Q: A histidine sits in a loop of the target, a bacterial HIT domain-containing protein, where several side chains of a 72-residue minibinder meet it.

The target sequence is: MKSDPKECLYCQNNDTLHSLMIEIAQLSVSRVFLFKEQTYRGRCLVAYKDHVNDLFELSDEDRNAFMADVARVTRAMDKAFHPEKINYGAYSDKLSHLHFHLAPKYVDGPDYGSTFQMNPGKVYLSEEEYKQLIDAVKAHL

The starting binder is: MKRKIVFDFEDDKFYYFIEEVKVGVDENEIAYQFYSKNKKKKSYSLQFISKDFEKAKKYAKKFIKRKRKERQ

Here is the predicted structure of the unmutated complex.
């Protein structure tokens, strides 16, 4: 089901958004967030700047710019967190505003070798810990 | 790719280090990233970043002291 901009947490910049994630930066065509649930330490999210429901709705130029923003973020995550791999997930059945979850995976960490969990609800950090992760990503953008 | 380690400390269970990295637009600035590593694991845990080496080193020493105390 495609979502309505009036009900989209990204478009409305609402309290639900702020309860789930912390904005790190705005890039050429996207907003970048640190997800508050940190089972996959360093997990970020990149959302397209406008309400677009799927990758195929973008022009070639805008799609390429969006994927460049995604890659810029994952390069920053790699330099900051040194994960073994990064999982890219565009799972938007319930909220179709175009976004990618970017989940760092560690060989000795949760779910290595399998899909990451969308909402584990297990690991939350202190304000200082969030700040340090955000600062590290920002430094490499 | 070469890492530049500018401080480290190791005990029987953990390795701690500060990496000097290039940051900013055109990578013309320097920052210091402090990590802890459980020696039984391959991954590192980022704990602190600063452009001030002495601040990063002070943080690292305090962190290490606290972590060793917690294991007693």

How do the two fit together?

A: That histidine is His82, and the binder's Arg3, Glu19 and Tyr35 all hydrogen-bond to it. The binder's strands also lie against target helices, while a binder loop reaches the target's Tyr106 and Asp108. All structures here, and the effect of every change, come from computational prediction rather than measurement.

Q: The first step is F48I. The binder's Phe48, on strand 4, rests against the target's Gln132. What does isoleucine do there?

A: It is predicted to bind worse, so the start remains the running best. No reliable pose emerges, but a shorter, branched side chain may cover Gln132 less well than a flat ring.

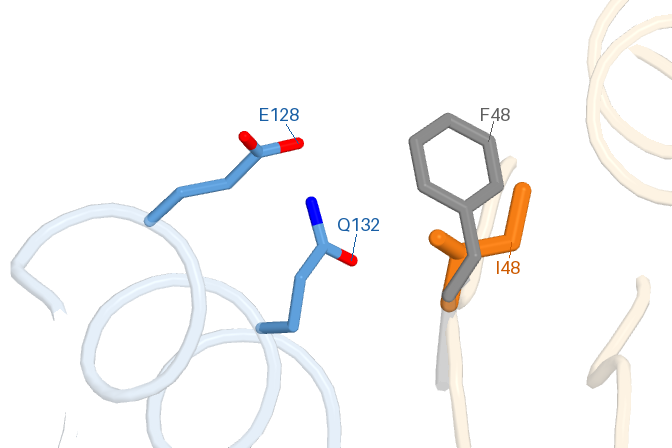
F48I beside target Glu128 and Gln132, with the old side chain gray, the new one orange and target residues blue. The close-ups each come from a single predicted structure, whose polar contacts are dashed; the text goes by what most predictions agree on, which may be fewer bonds.

Q: On the same strand, Leu46 touches the target's Phe81. How does L46F fare?

A: Predicted binding is stronger, and this becomes the running best. Phe46 keeps Phe81 and also reaches the target's Gln132, Leu133 and Ala136, though the binder's Tyr44 slips off His82. The larger ring probably fills a mostly nonpolar space between the helices more completely.

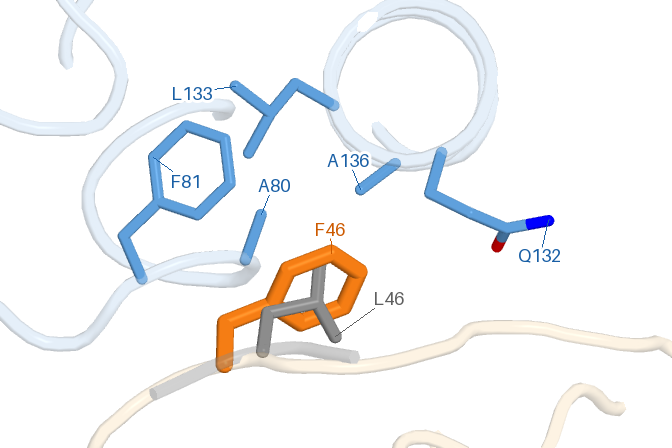
L46F with target Ala80, Phe81, Gln132, Leu133 and Ala136.

Q: Ile49, also on strand 4, lies against the target's Asp135 and Ala136, and its backbone hydrogen-bonds to Gln132. What about I49H?

A: The variant is predicted to bind worse, and Ile49 stays. Histidine has the same partners, so the contacts alone don't explain it. Its more polar ring may be less suited to the methyl group of Ala136.

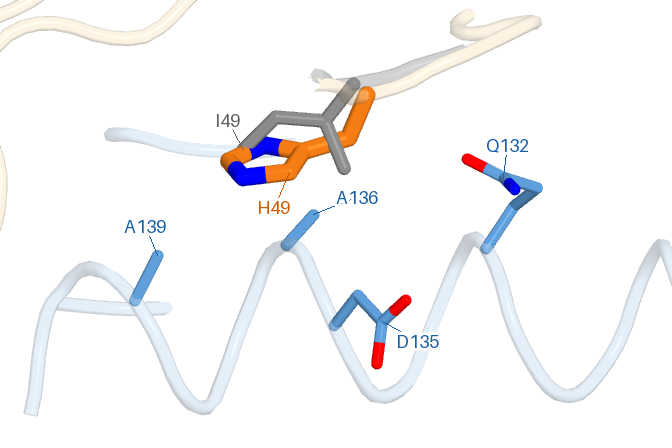
I49H with target Gln132, Asp135, Ala136 and Ala139.

Q: Val23, on binder strand 2, touches the target's Ala139. What follows from V23M?

A: Weaker predicted binding, so valine is kept. Methionine still meets Ala139, and the backbone of the binder's Ser43 gains a hydrogen bond to the target's Asp108. Perhaps a long, flexible side chain costs more to hold in place while reaching nothing new.

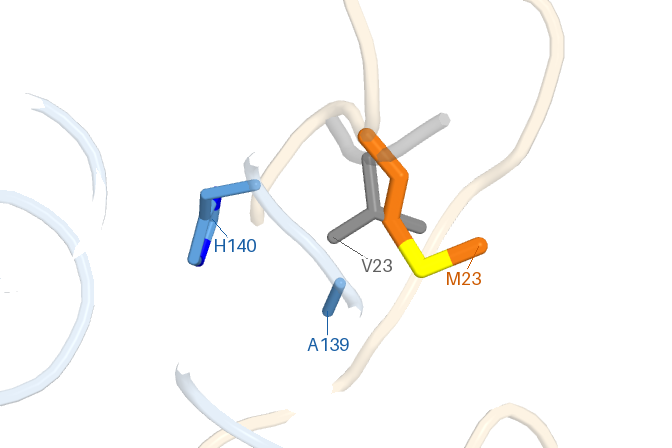
V23M near target Ala139 and His140.

Q: In the running best, the binder's loop residue Tyr44 only grazes the target's Phe81. How does Y44K compare?

A: It is predicted to bind worse and is set aside. Lys44 lies against His82 and the binder's Ser43 hydrogen-bonds to the target's Glu84, but the binder's Arg3 loses its packing against His82. Another positive charge near that arginine may unsettle the group.

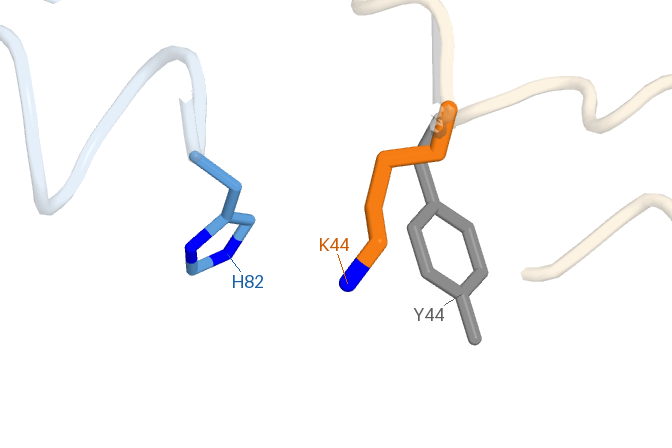
Y44K beside target His82.

Q: Back on strand 2, Val21 sits against the target's His140. What does V21L do?

A: Predicted binding is far weaker, so Val21 remains. Leucine still touches His140, and the binder's Ser43 gains a hydrogen bond to Asp108, neither of which accounts for the drop. Possibly the space is tight, or the strand prefers valine's branching close to the backbone.

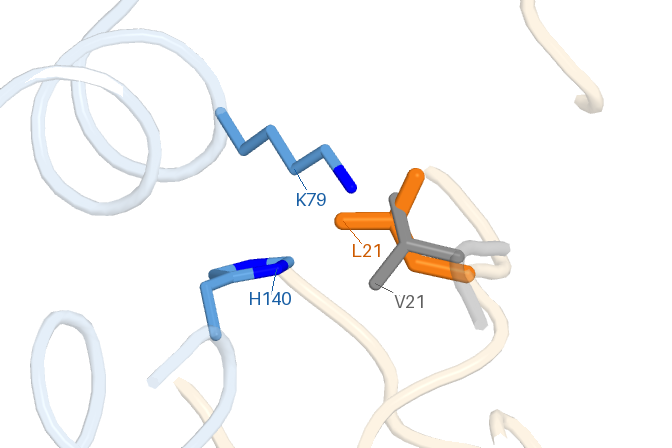
V21L with target Lys79 and His140.

Q: Tyr59, on the binder's helix, has no steady contact with the target. What happens with Y59K?

A: This design is predicted to bind better and takes over as the running best. Lys59 forms a salt bridge with the target's Glu128. The charge pairing may help, but so may simply removing the tyrosine, and this step cannot separate the two.

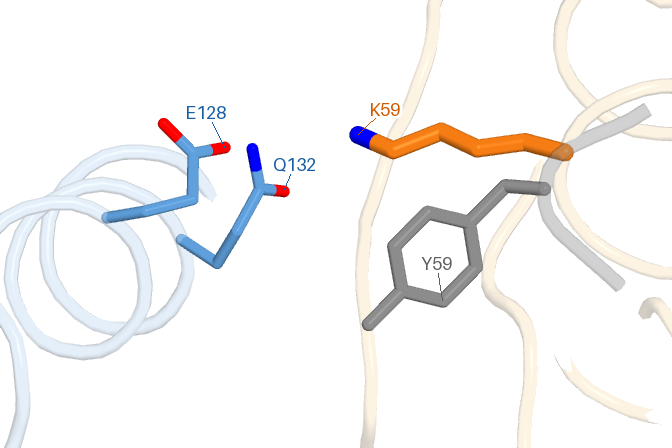
Y59K with target Glu128 and Gln132.

Q: I49F puts an aromatic ring where the binder's isoleucine meets Asp135 and Ala136. What is the result?

A: Predicted binding is about the same, and the running best keeps isoleucine. Phe49 preserves those contacts and the backbone bond to Gln132, and extends to the target's Ala139. The position seems to accept a larger hydrophobic group without rewarding it.

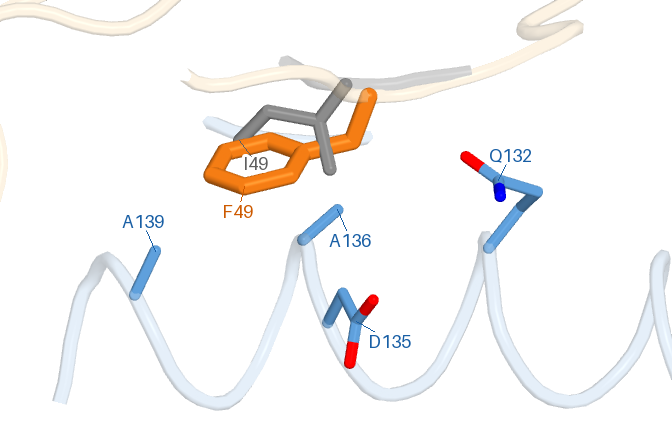
I49F with target Gln132, Asp135, Ala136 and Ala139.

Q: The binder's Arg3, in a loop, both hydrogen-bonds to His82 and leans on it. How does R3Q turn out?

A: Predicted binding strengthens, and the change is carried forward. Gln3 keeps the hydrogen bond without the packing, and the binder's Tyr44 settles against His82 again. A smaller, neutral partner may leave more room around the histidine.

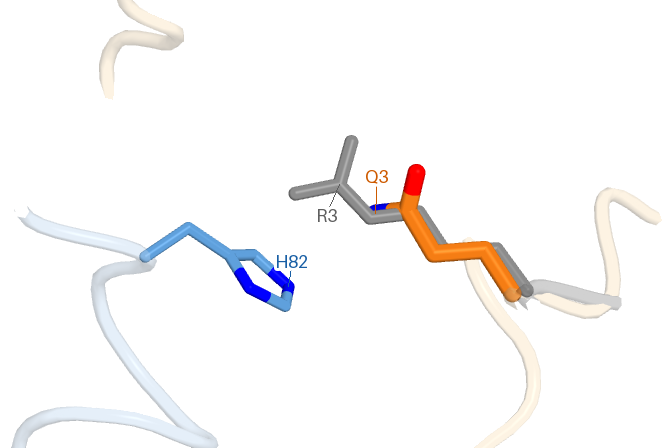
R3Q beside target His82.

Q: Gln33, on binder strand 3, hydrogen-bonds to the target's His140 and to the backbone of its Lys79. What about Q33P?

A: It is predicted to bind far worse, so glutamine stays. The variant cannot be placed on the target with confidence. Proline cannot make those side-chain bonds and lacks the backbone NH used in strand pairing, so it probably disturbs both interface and sheet.

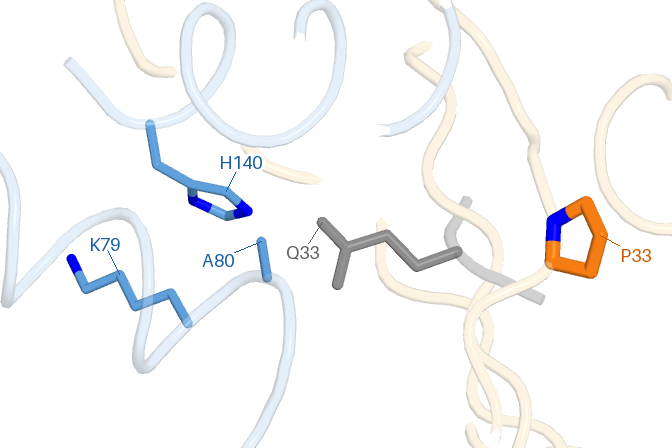
Q33P laid onto the earlier design's pose, with target Lys79, Ala80 and His140.

Q: With I49N, a small amide replaces the binder side chain lying on Asp135 and Ala136. How does that go?

A: Predicted binding is much weaker, and the change is dropped. There is no dependable pose to inspect. Asparagine is polar and a poor strand former, and either trait could matter here.

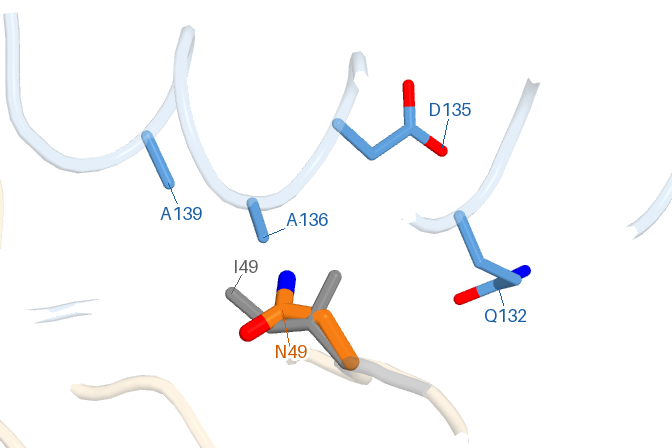
I49N laid onto the earlier design's pose, with target Gln132, Asp135, Ala136 and Ala139.

Q: Glu19, on binder strand 2, hydrogen-bonds to His82. What does E19N bring?

A: Far weaker predicted binding, so Glu19 is retained. Asn19 makes no lasting contact with the target, and the binder's Gln3 loses its own bond to His82. Asparagine is probably too short to reach, and the lost charge may also count.

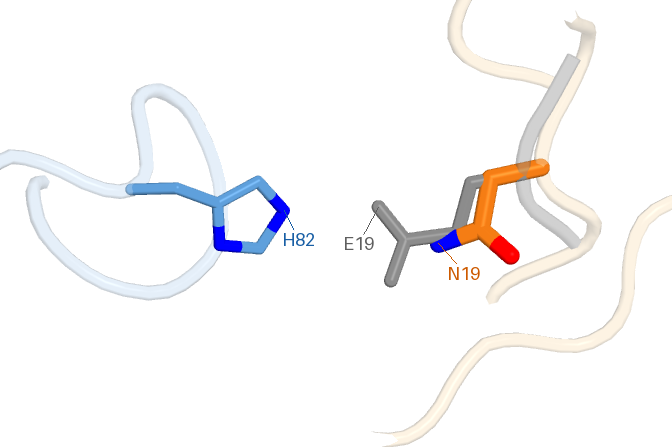
E19N near target His82.

Q: Tyr35, on strand 3, rests on His82 and hydrogen-bonds both to it and to the backbone of the target's Ala80. And Y35V?

A: That variant is predicted to bind far worse and is not kept. Its position on the target is uncertain. Valine has neither the ring nor the hydroxyl, so it likely gives up the packing and the hydrogen bonds together.

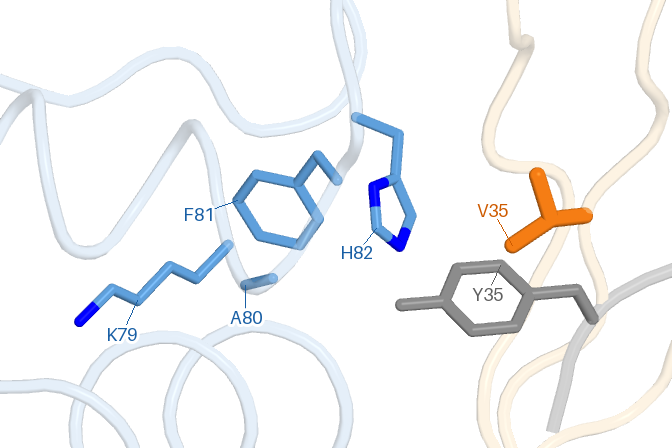
Y35V with target Lys79, Ala80, Phe81 and His82.

Q: Ser45, on binder strand 4, has no consistent partner on the target. What comes of S45W?

A: The design is predicted to bind better, making it the running best. Trp45 lies against the target's Tyr106 and Gly109. The binder's Ser43 leaves Tyr106 and forms hydrogen bonds with Asp108, involving both backbone and side chains. The broad indole ring plausibly covers loop surface that serine cannot reach.

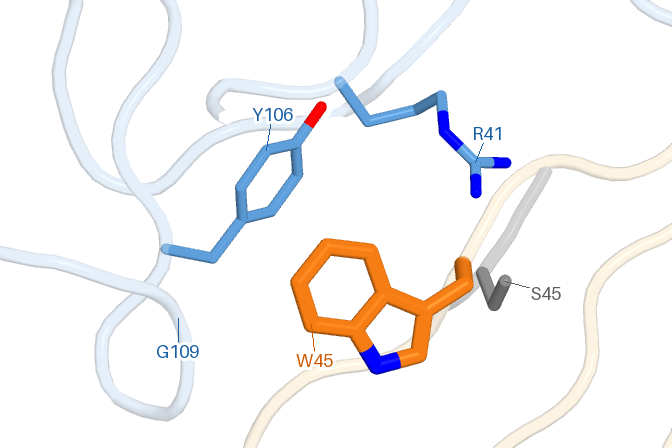
S45W with target Arg41, Tyr106 and Gly109.

Q: In this design, the binder's Lys59 just brushes the target's Glu128 and Gln132. What does K59T do?

A: Predicted binding is essentially unchanged, and lysine stays. Thr59 has no steady target contact, which suggests that the salt bridge matters little by now. The earlier gain may owe more to replacing tyrosine.

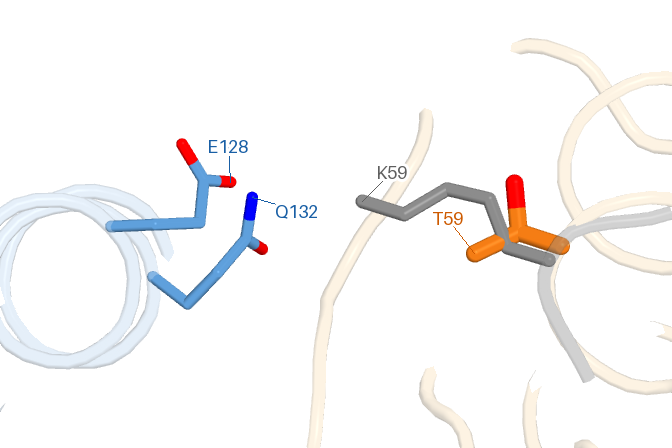
K59T with target Glu128 and Gln132.

Q: I49R places a positive charge where the binder's Ile49 touches Asp135 and Ala136. How does it compare?

A: It is predicted to bind far worse, leaving the running best as it is. No trustworthy pose appears, despite the nearby acidic Asp135. Taken with histidine, asparagine and phenylalanine, this suggests that the position needs a hydrophobic side chain.

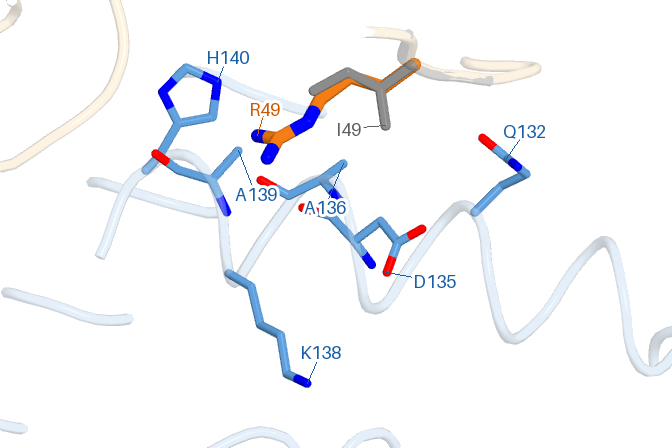
I49R laid onto the earlier design's pose, with target Gln132, Asp135, Ala136, Lys138, Ala139 and His140.

Q: Which design is best overall?

A: The one carrying L46F, Y59K, R3Q and S45W. It is predicted to bind far better than the start, and its interface is modelled with confidence.

Its sequence is: MKQKIVFDFEDDKFYYFIEEVKVGVDENEIAYQFYSKNKKKKSYWFQFISKDFEKAKKKAKKFIKRKRKERQ

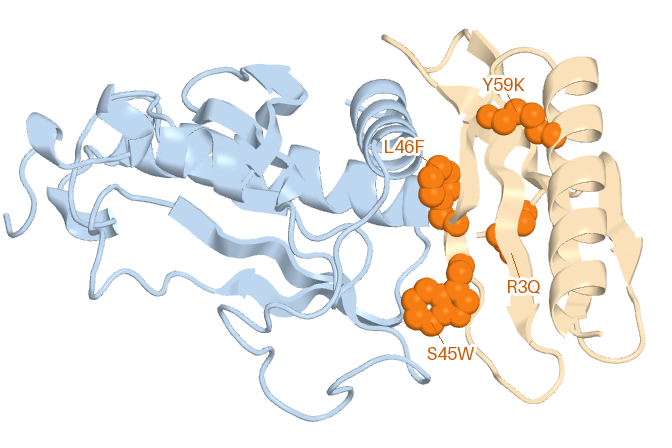
The whole final complex, with the target pale blue, the binder pale orange and side chains that differ from the start as orange spheres.

Q: What does this target want from a binder?

A: The predictions favor surrounding the target's His82 with hydrogen-bonding partners: Gln3, Glu19 and Tyr35, with Tyr44 packed alongside. They also favor the binder's Gln33 linking the target's Lys79 backbone to His140.

Against the target's helices, they favor aromatic rings at binder positions 46 and 48, isoleucine or phenylalanine at 49, and compact valines at 21 and 23. At the target loop from Tyr106 to Gly109, they favor tryptophan at 45, with Ser43 bonding to Asp108. Position 59 does about equally well with lysine or threonine.

The changes to avoid, by these predictions, are longer side chains at 21 and 23, polar or charged ones at 49, lysine at 44, proline at 33, a short amide at 19, and losing the ring at 35 or 48.